# Minibinder variants against PqqA binding protein

The target is PqqA binding protein: MNDATAIHAQSRPHLPRGVRLKRDEARGRWTLLAPERIFEVDDTAAAVLGLCDGERDLAGIVAELAARYSAPPAVIEKDVVAMLADLKAKRVLET

The starting binder is: SEVPAADLAGLTPSEQALRREFGNNGLTPPEKLEKLESFYRKEPEKLRDPGLRRVFRQLVRDTIRDAREIYPEYIGEEEAERYAEQLEALLRKV

All structures and effects on binding described here are computed estimates, and none has been tested experimentally.

## Step 1: p.Asn24Asp/p.Thr28Asn/p.Asp62Glu

Binder loop residue Asn24 lies against target Ile38 and Phe39 and shares a backbone hydrogen bond with Glu40. Binder Thr28 grazes target Glu36 and Arg37, while Asp62, in helix 4, forms a salt bridge with target Arg27.

Of the starting design and this variant, the start is predicted to bind far better and remains the running best. The variant has no reliable modeled placement, and no single substitution can be blamed.

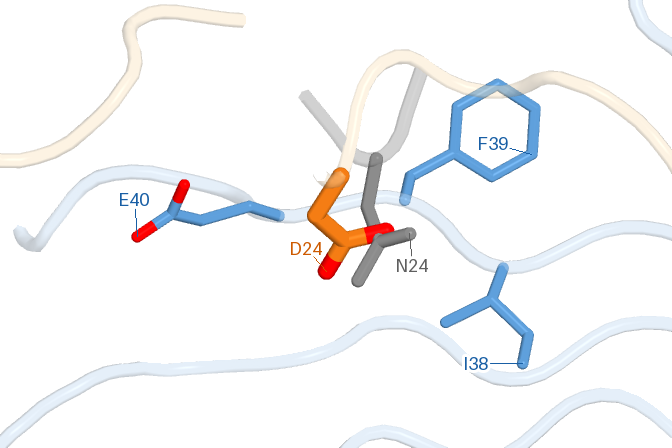
p.Asn24Asp, with the old side chain gray, the new one orange, and target Ile38, Phe39 and Glu40 blue. Here and below, any dashes link polar atoms that lie close in one sampled model; some don't hold up in repeat predictions, and the text doesn't count them.

## Step 2: p.Pro4Tyr/p.Gly26Ile/p.Glu73Ser

In the binder's loops, Pro4 has no steady contact and Gly26 pairs its backbone with that of target Ile38. Glu73, in helix 4, forms a salt bridge with target Arg20.

Introduced together, these substitutions lower predicted affinity and are dropped. The complex is uncertain, but crowding at position 26 or loss of the salt bridge could contribute.

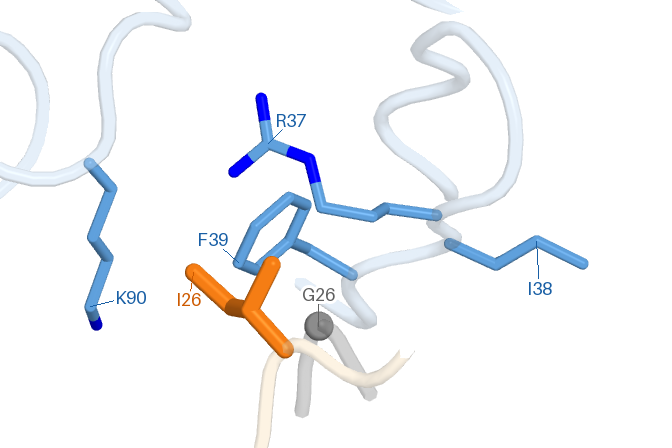
p.Gly26Ile, laid onto the earlier design's pose, near target Arg37, Ile38, Phe39 and Lys90.

## Step 3: p.Ile70Gly

Binder Ile70, in helix 4, rests on target Leu33 and Ile38.

With glycine there, the binder is expected to hold the target far more loosely, so Ile70 stays. No dependable pose emerges. Glycine probably uncovers a hydrophobic patch on the target's strands and may also destabilize the helix.

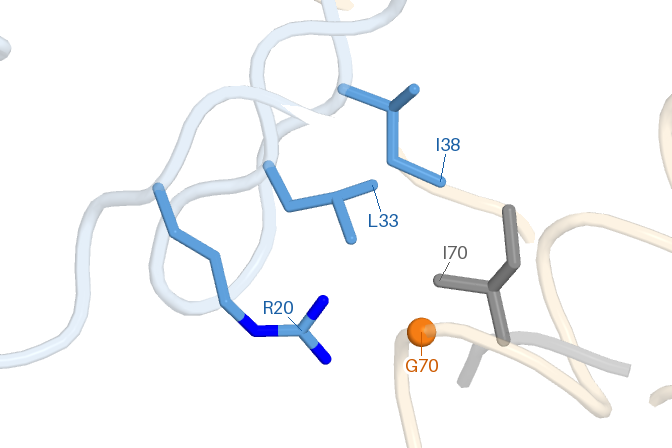
p.Ile70Gly beside target Arg20, Leu33 and Ile38.

## Step 4: p.Gly26Tyr/p.Leu27His/p.Tyr74Val

Binder Gly26 bonds to the backbone of target Ile38, and its loop neighbor Leu27 brushes target Glu36 and Arg37. Tyr74, in helix 4, sits against target Ala34 and Pro35.

The variant is predicted to underperform the running best and is set aside. Its contacts are unresolved, though added bulk in the loop and reduced bulk at position 74 are both plausible costs.

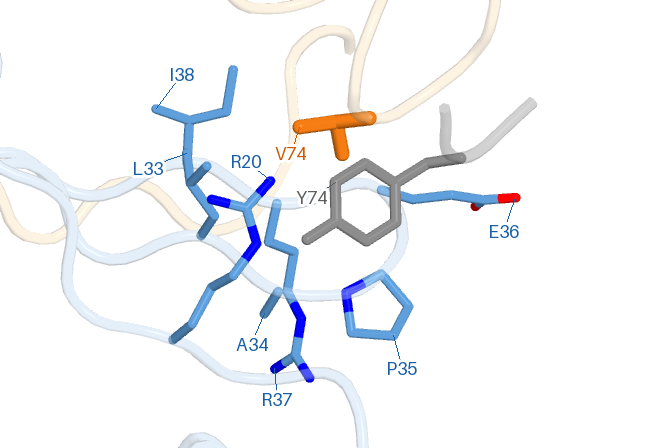
p.Tyr74Val with target Arg20 and Leu33 through Ile38.

## Step 5: p.Asp7Trp/p.Asn24Asp/p.Leu27Glu

All three positions lie in binder loops. Asp7 has no steady partner, Asn24 lies along target Ile38 through Glu40, and Leu27 skims target Glu36 and Arg37.

Binding is predicted to be about unchanged, and the running best stands. Binder Asp24 keeps asparagine's contacts and adds salt bridges to target Arg27 and Arg29, while binder Arg19 gains one to target Glu40. Trp7 and Glu27 touch the target only lightly. The contacts do not explain the lack of gain, but aspartate's tolerance here suggests that the other substitutions mattered in step 1.

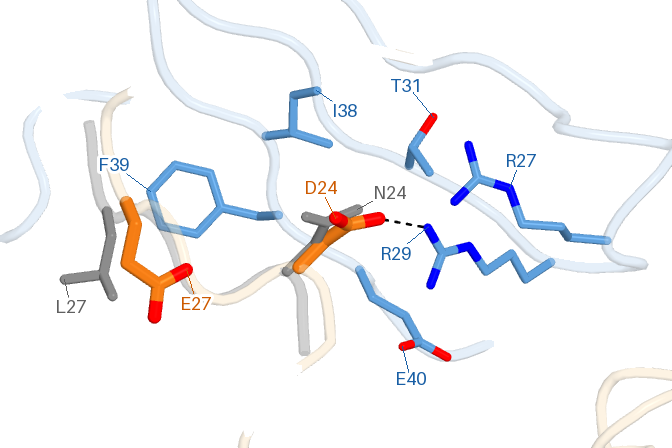
p.Asn24Asp/p.Leu27Glu with target Arg27, Arg29, Thr31 and Ile38 through Glu40.

## Step 6: p.Tyr71Trp

Binder Tyr71, in helix 4, leans on target Glu36 and Ile38 and hydrogen-bonds to the Glu36 backbone.

Between this variant and the running best, the prediction favors the running best, which is kept. The variant cannot be placed reliably; the larger ring may fit this site poorly.

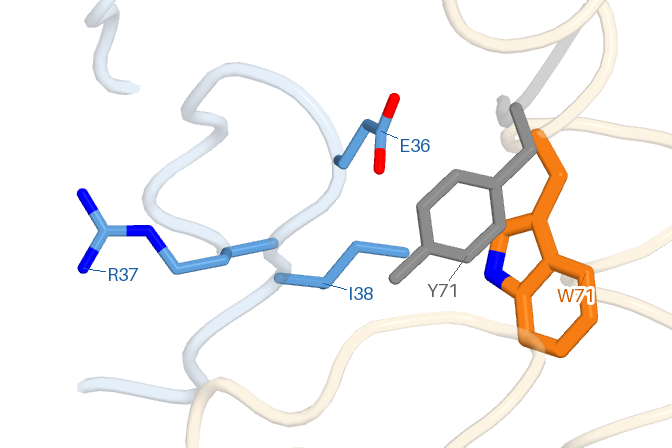
p.Tyr71Trp beside target Glu36, Arg37 and Ile38.

## Step 7: p.Ser1Gly

Ser1, at the binder's N-terminus, makes no lasting contact with the target.

The substitution roughly conserves predicted affinity and is not retained. Gly1 likewise has no steady partner, probably explaining the indifference, although binder Tyr74 gains a hydrogen bond to the backbone of target Gly18.

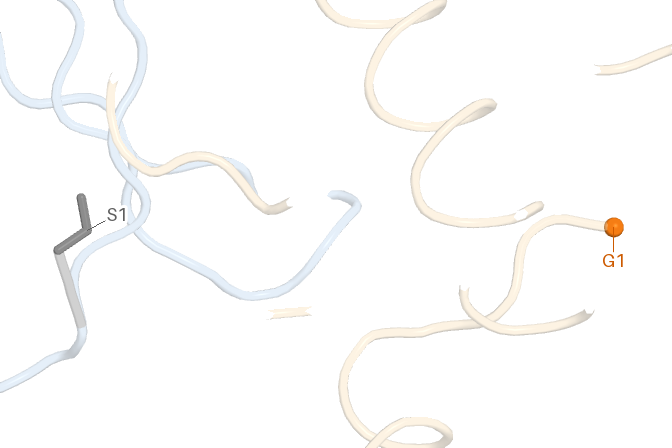
p.Ser1Gly, with the old binder laid onto the new pose and no target residue near enough to draw.

## Step 8: p.Pro4Arg/p.Asn24Trp/p.Asp66Ile

Binder Pro4 lacks a steady contact, Asn24 lines target Ile38 through Glu40, and Asp66, in helix 4, touches target Ile38.

Once these substitutions are made, the binder is expected to bind more loosely, so they are discarded. Tryptophan may crowd the backbone pairing, but without a trustworthy pose the cause stays open.

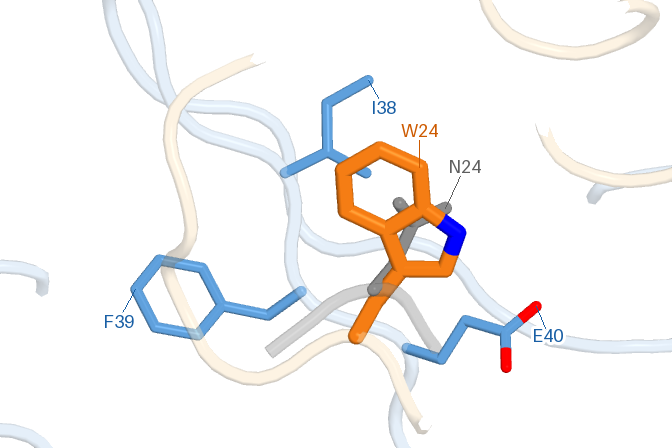
p.Asn24Trp beside target Ile38, Phe39 and Glu40.

## Step 9: p.Gly26Leu/p.Ile70Tyr/p.Tyr74Trp

Three binder residues grow: Gly26, bonded to target Ile38; Ile70, against target Leu33 and Ile38; and Tyr74, against target Ala34 and Pro35.

This binder is predicted to fall short of the running best and is not kept. Its placement is uncertain. Overpacking is plausible, though this step cannot show where.

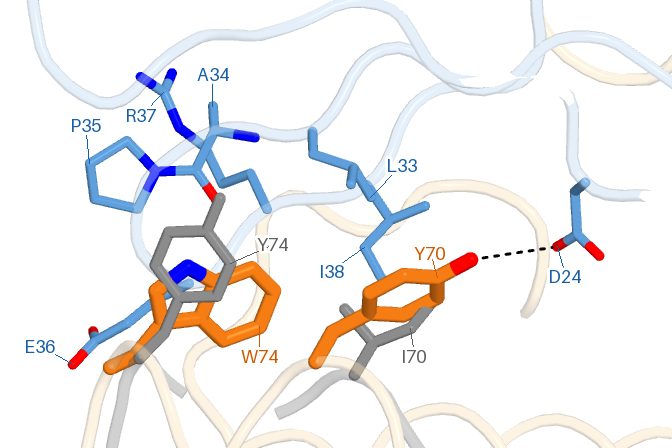
p.Ile70Tyr/p.Tyr74Trp with target Asp24 and Leu33 through Ile38.

## Step 10: p.Tyr74Trp

Binder Tyr74, which covers target Ala34 and Pro35, now changes alone.

The substitution is predicted to strengthen binding greatly, and the variant becomes the running best. Trp74 spans target Ala34 through Ile38, and binder Arg19 gains a salt bridge with target Glu40, while binder Tyr71 loses its contacts. The broad indole ring probably covers this target turn more fully. The loss in step 9 therefore likely involves position 26 or 70.

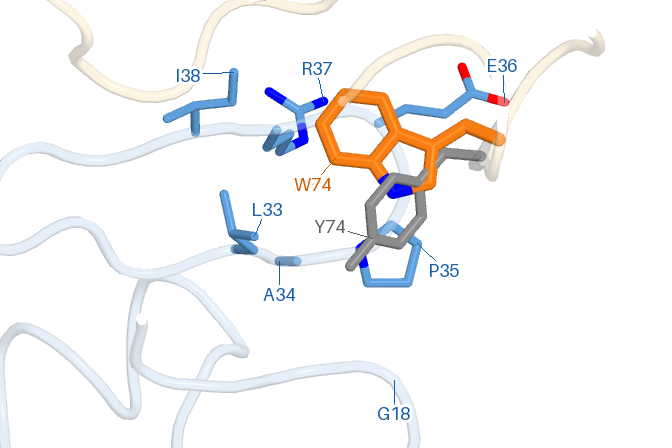
p.Tyr74Trp with target Gly18 and Leu33 through Ile38.

## Step 11: p.Thr28Tyr

Binder loop residue Thr28 only just reaches target Glu36.

Of the two designs, the running best is predicted to be much the better binder, and Thr28 stays. No reliable complex shows why. The loop may need threonine for its shape, which would also fit step 1.

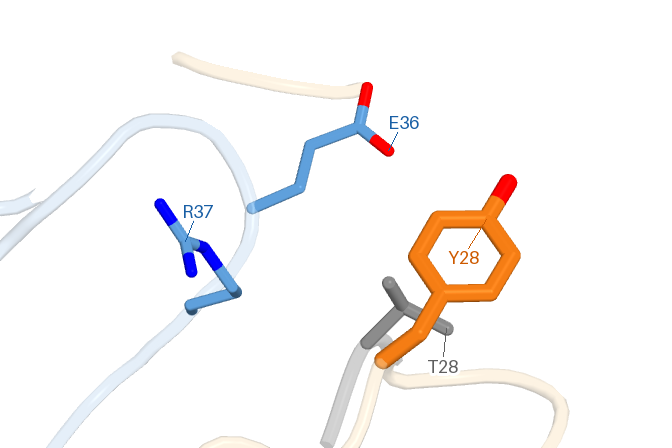
p.Thr28Tyr beside target Glu36 and Arg37.

## Step 12: p.Arg65Ser

Binder Arg65, in helix 4, holds its positive charge close to that of target Arg27.

Serine improves predicted affinity and is carried forward. Ser65 hydrogen-bonds to target Arg27, and binder Asp62 gains a salt bridge with target Arg29. Relief of repulsion beside these arginines is the likely reason.

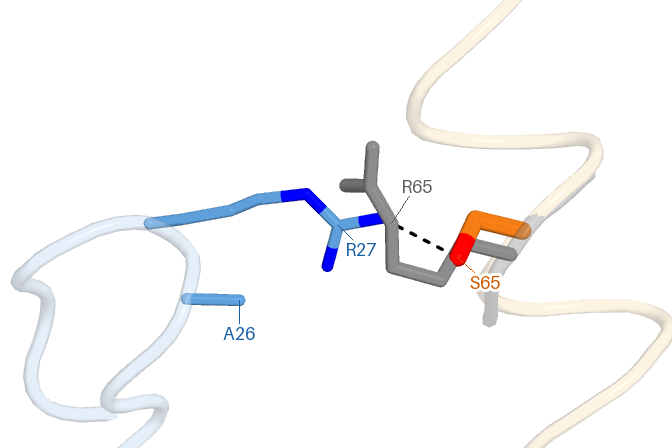
p.Arg65Ser beside target Ala26 and Arg27.

## Step 13: p.Glu2Asn/p.Gly23Ala/p.Pro29Leu

In the binder's loops, Glu2 shares a backbone hydrogen bond with target Asp42, and Gly23 grazes target Glu40. Pro29, in helix 2, rests on target Glu36.

With all three replaced, the binder is expected to bind more tightly and becomes the running best. The new residues make only glancing contacts. However, binder Asn25 gains a hydrogen bond to target Lys90, and binder Gly26 and Thr28 engage target Arg37. The loop may sit better, though no one substitution can be credited.

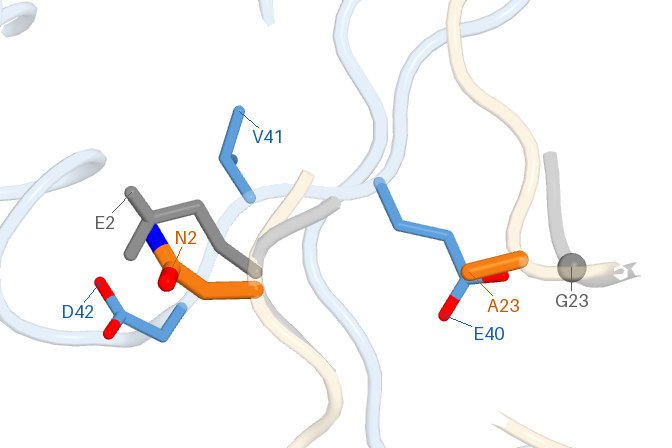
p.Glu2Asn/p.Gly23Ala with target Glu40, Val41 and Asp42.

## Step 14: p.Asn24His

Binder Asn24 lies on target Ile38 and Phe39, with backbone hydrogen bonding to Glu40.

The histidine variant is predicted to trail the running best and is dropped. His24 keeps the packing and backbone pairing, but binder Asn25 loses its bond to target Lys90. A ring here may shift the loop, consistent with step 8.

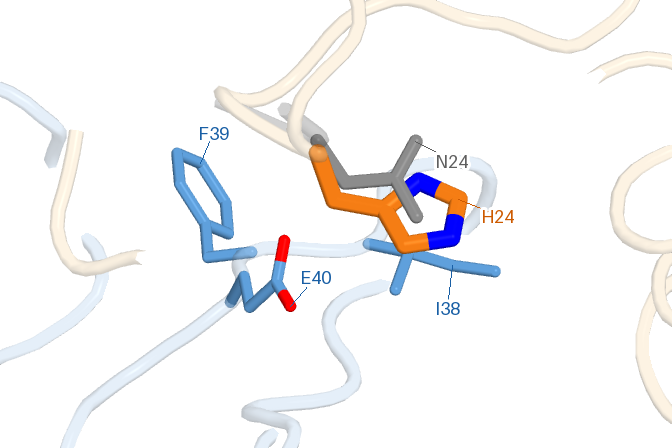
p.Asn24His beside target Ile38, Phe39 and Glu40.

## Step 15: p.Asp7Gln

Binder Asp7 now forms a salt bridge with target Arg29 but also lies near the like charge of target Glu40.

Glutamine is predicted to leave binding much as it is, so Asp7 remains. Gln7 lies against target Arg29 and hydrogen-bonds to the Arg27 backbone, while other contacts come and go. Losing both an attraction and a repulsion may balance out.

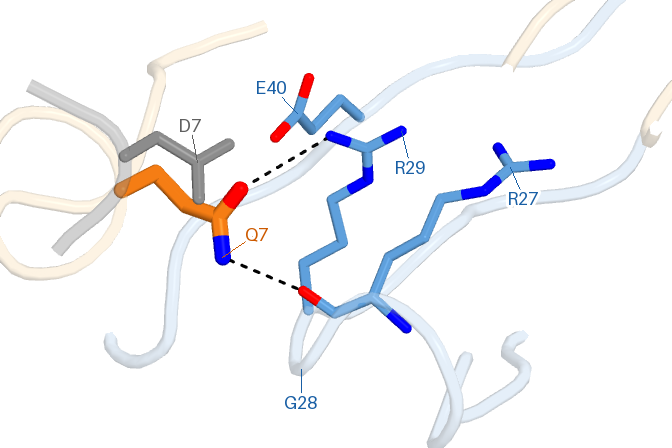
p.Asp7Gln with target Arg27, Gly28, Arg29 and Glu40.

## Step 16: p.Gly26Leu/p.Asp62Thr/p.Asp66Glu

The backbone of binder Gly26 bonds to target Arg37 and Ile38. Binder Asp62 forms salt bridges with target Arg27 and Arg29, and Asp66 pairs with target Arg27 and touches Ile38.

Of this variant and the running best, the latter is the better predicted binder by far and is kept. The variant has no dependable pose. Loop crowding and disrupted charge pairing could both contribute.

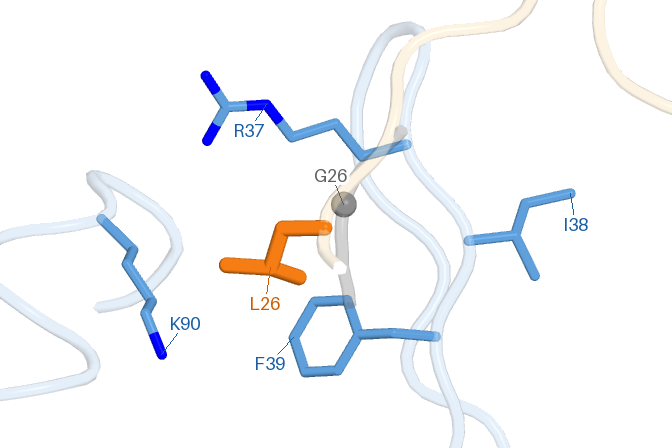
p.Gly26Leu near target Arg37, Ile38, Phe39 and Lys90.

## Step 17: p.Trp74Tyr

Binder Trp74, which now spans target Leu33 through Ile38, reverts to tyrosine.

The reversion compromises predicted affinity, so tryptophan stays. Tyr74 hydrogen-bonds to target Arg20 but covers only Ala34 through Glu36, suggesting that broad packing is worth more here than the polar contact.

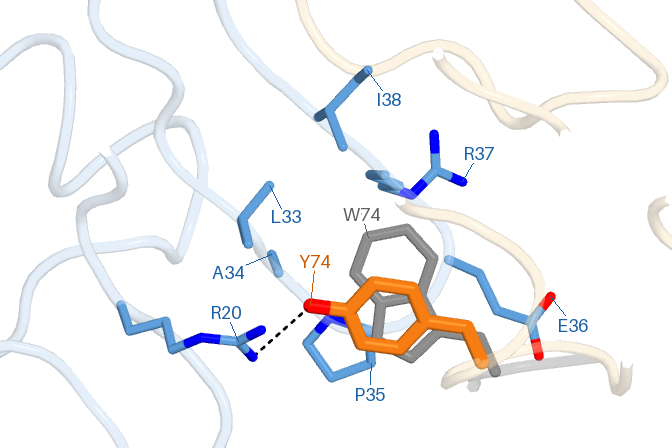
p.Trp74Tyr with target Arg20 and Leu33 through Ile38.

## Step 18: p.Tyr71Phe

Binder Tyr71, again in contact with target Glu36 and Ile38, loses its hydroxyl.

The binder is expected to bind about as before, and the running best is unchanged. Phe71 touches the same residues, so the hydroxyl seems dispensable, although some contacts elsewhere with target Arg37 and Ile38 lapse.

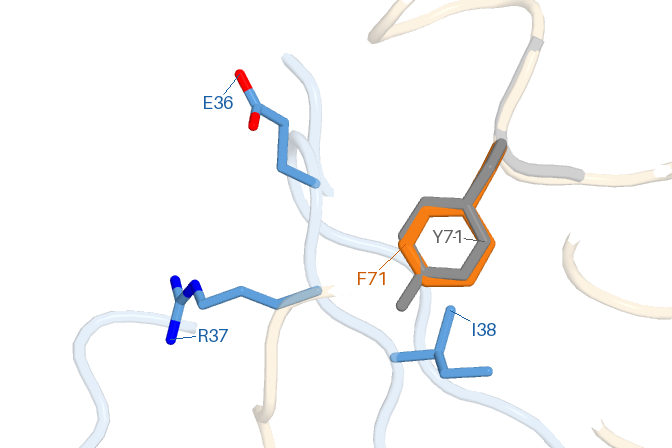
p.Tyr71Phe beside target Glu36, Arg37 and Ile38.

## Combined substitutions: p.Glu2Asn/p.Gly23Ala/p.Pro29Leu/p.Arg65Ser/p.Tyr74Trp

The best design overall carries the substitutions of steps 10, 12 and 13 and is predicted to bind far better than the start: SNVPAADLAGLTPSEQALRREFANNGLTLPEKLEKLESFYRKEPEKLRDPGLRRVFRQLVRDTISDAREIYPEWIGEEEAERYAEQLEALLRKV

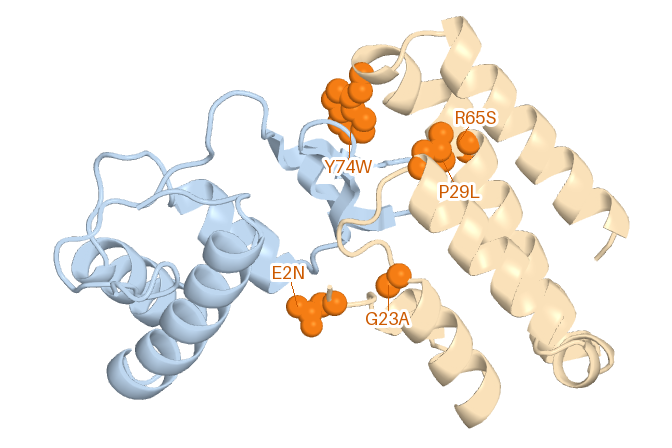
The final complex, with the target pale blue, the binder pale orange and side chains that differ from the start as orange spheres.

The predictions favor a binder whose helix 4 covers target Leu33 through Ile38 with hydrophobic side chains: isoleucine at 70, tryptophan at 74, and tyrosine or phenylalanine at 71. Glycine at 70 and tryptophan at 71 are disfavored. Around this patch, binder Glu31, Asp62, Asp66 and Glu73 meet the target's arginines, and a small neutral residue suits position 65 better than arginine.

They also favor a binder loop that pairs its backbone with target Ile38 and Glu40. Asparagine, or apparently aspartate, suits position 24 and threonine suits 28, with rings best avoided at both. Glycine is the safest choice at 26, since every variant replacing it is predicted to bind worse, although none changes it alone.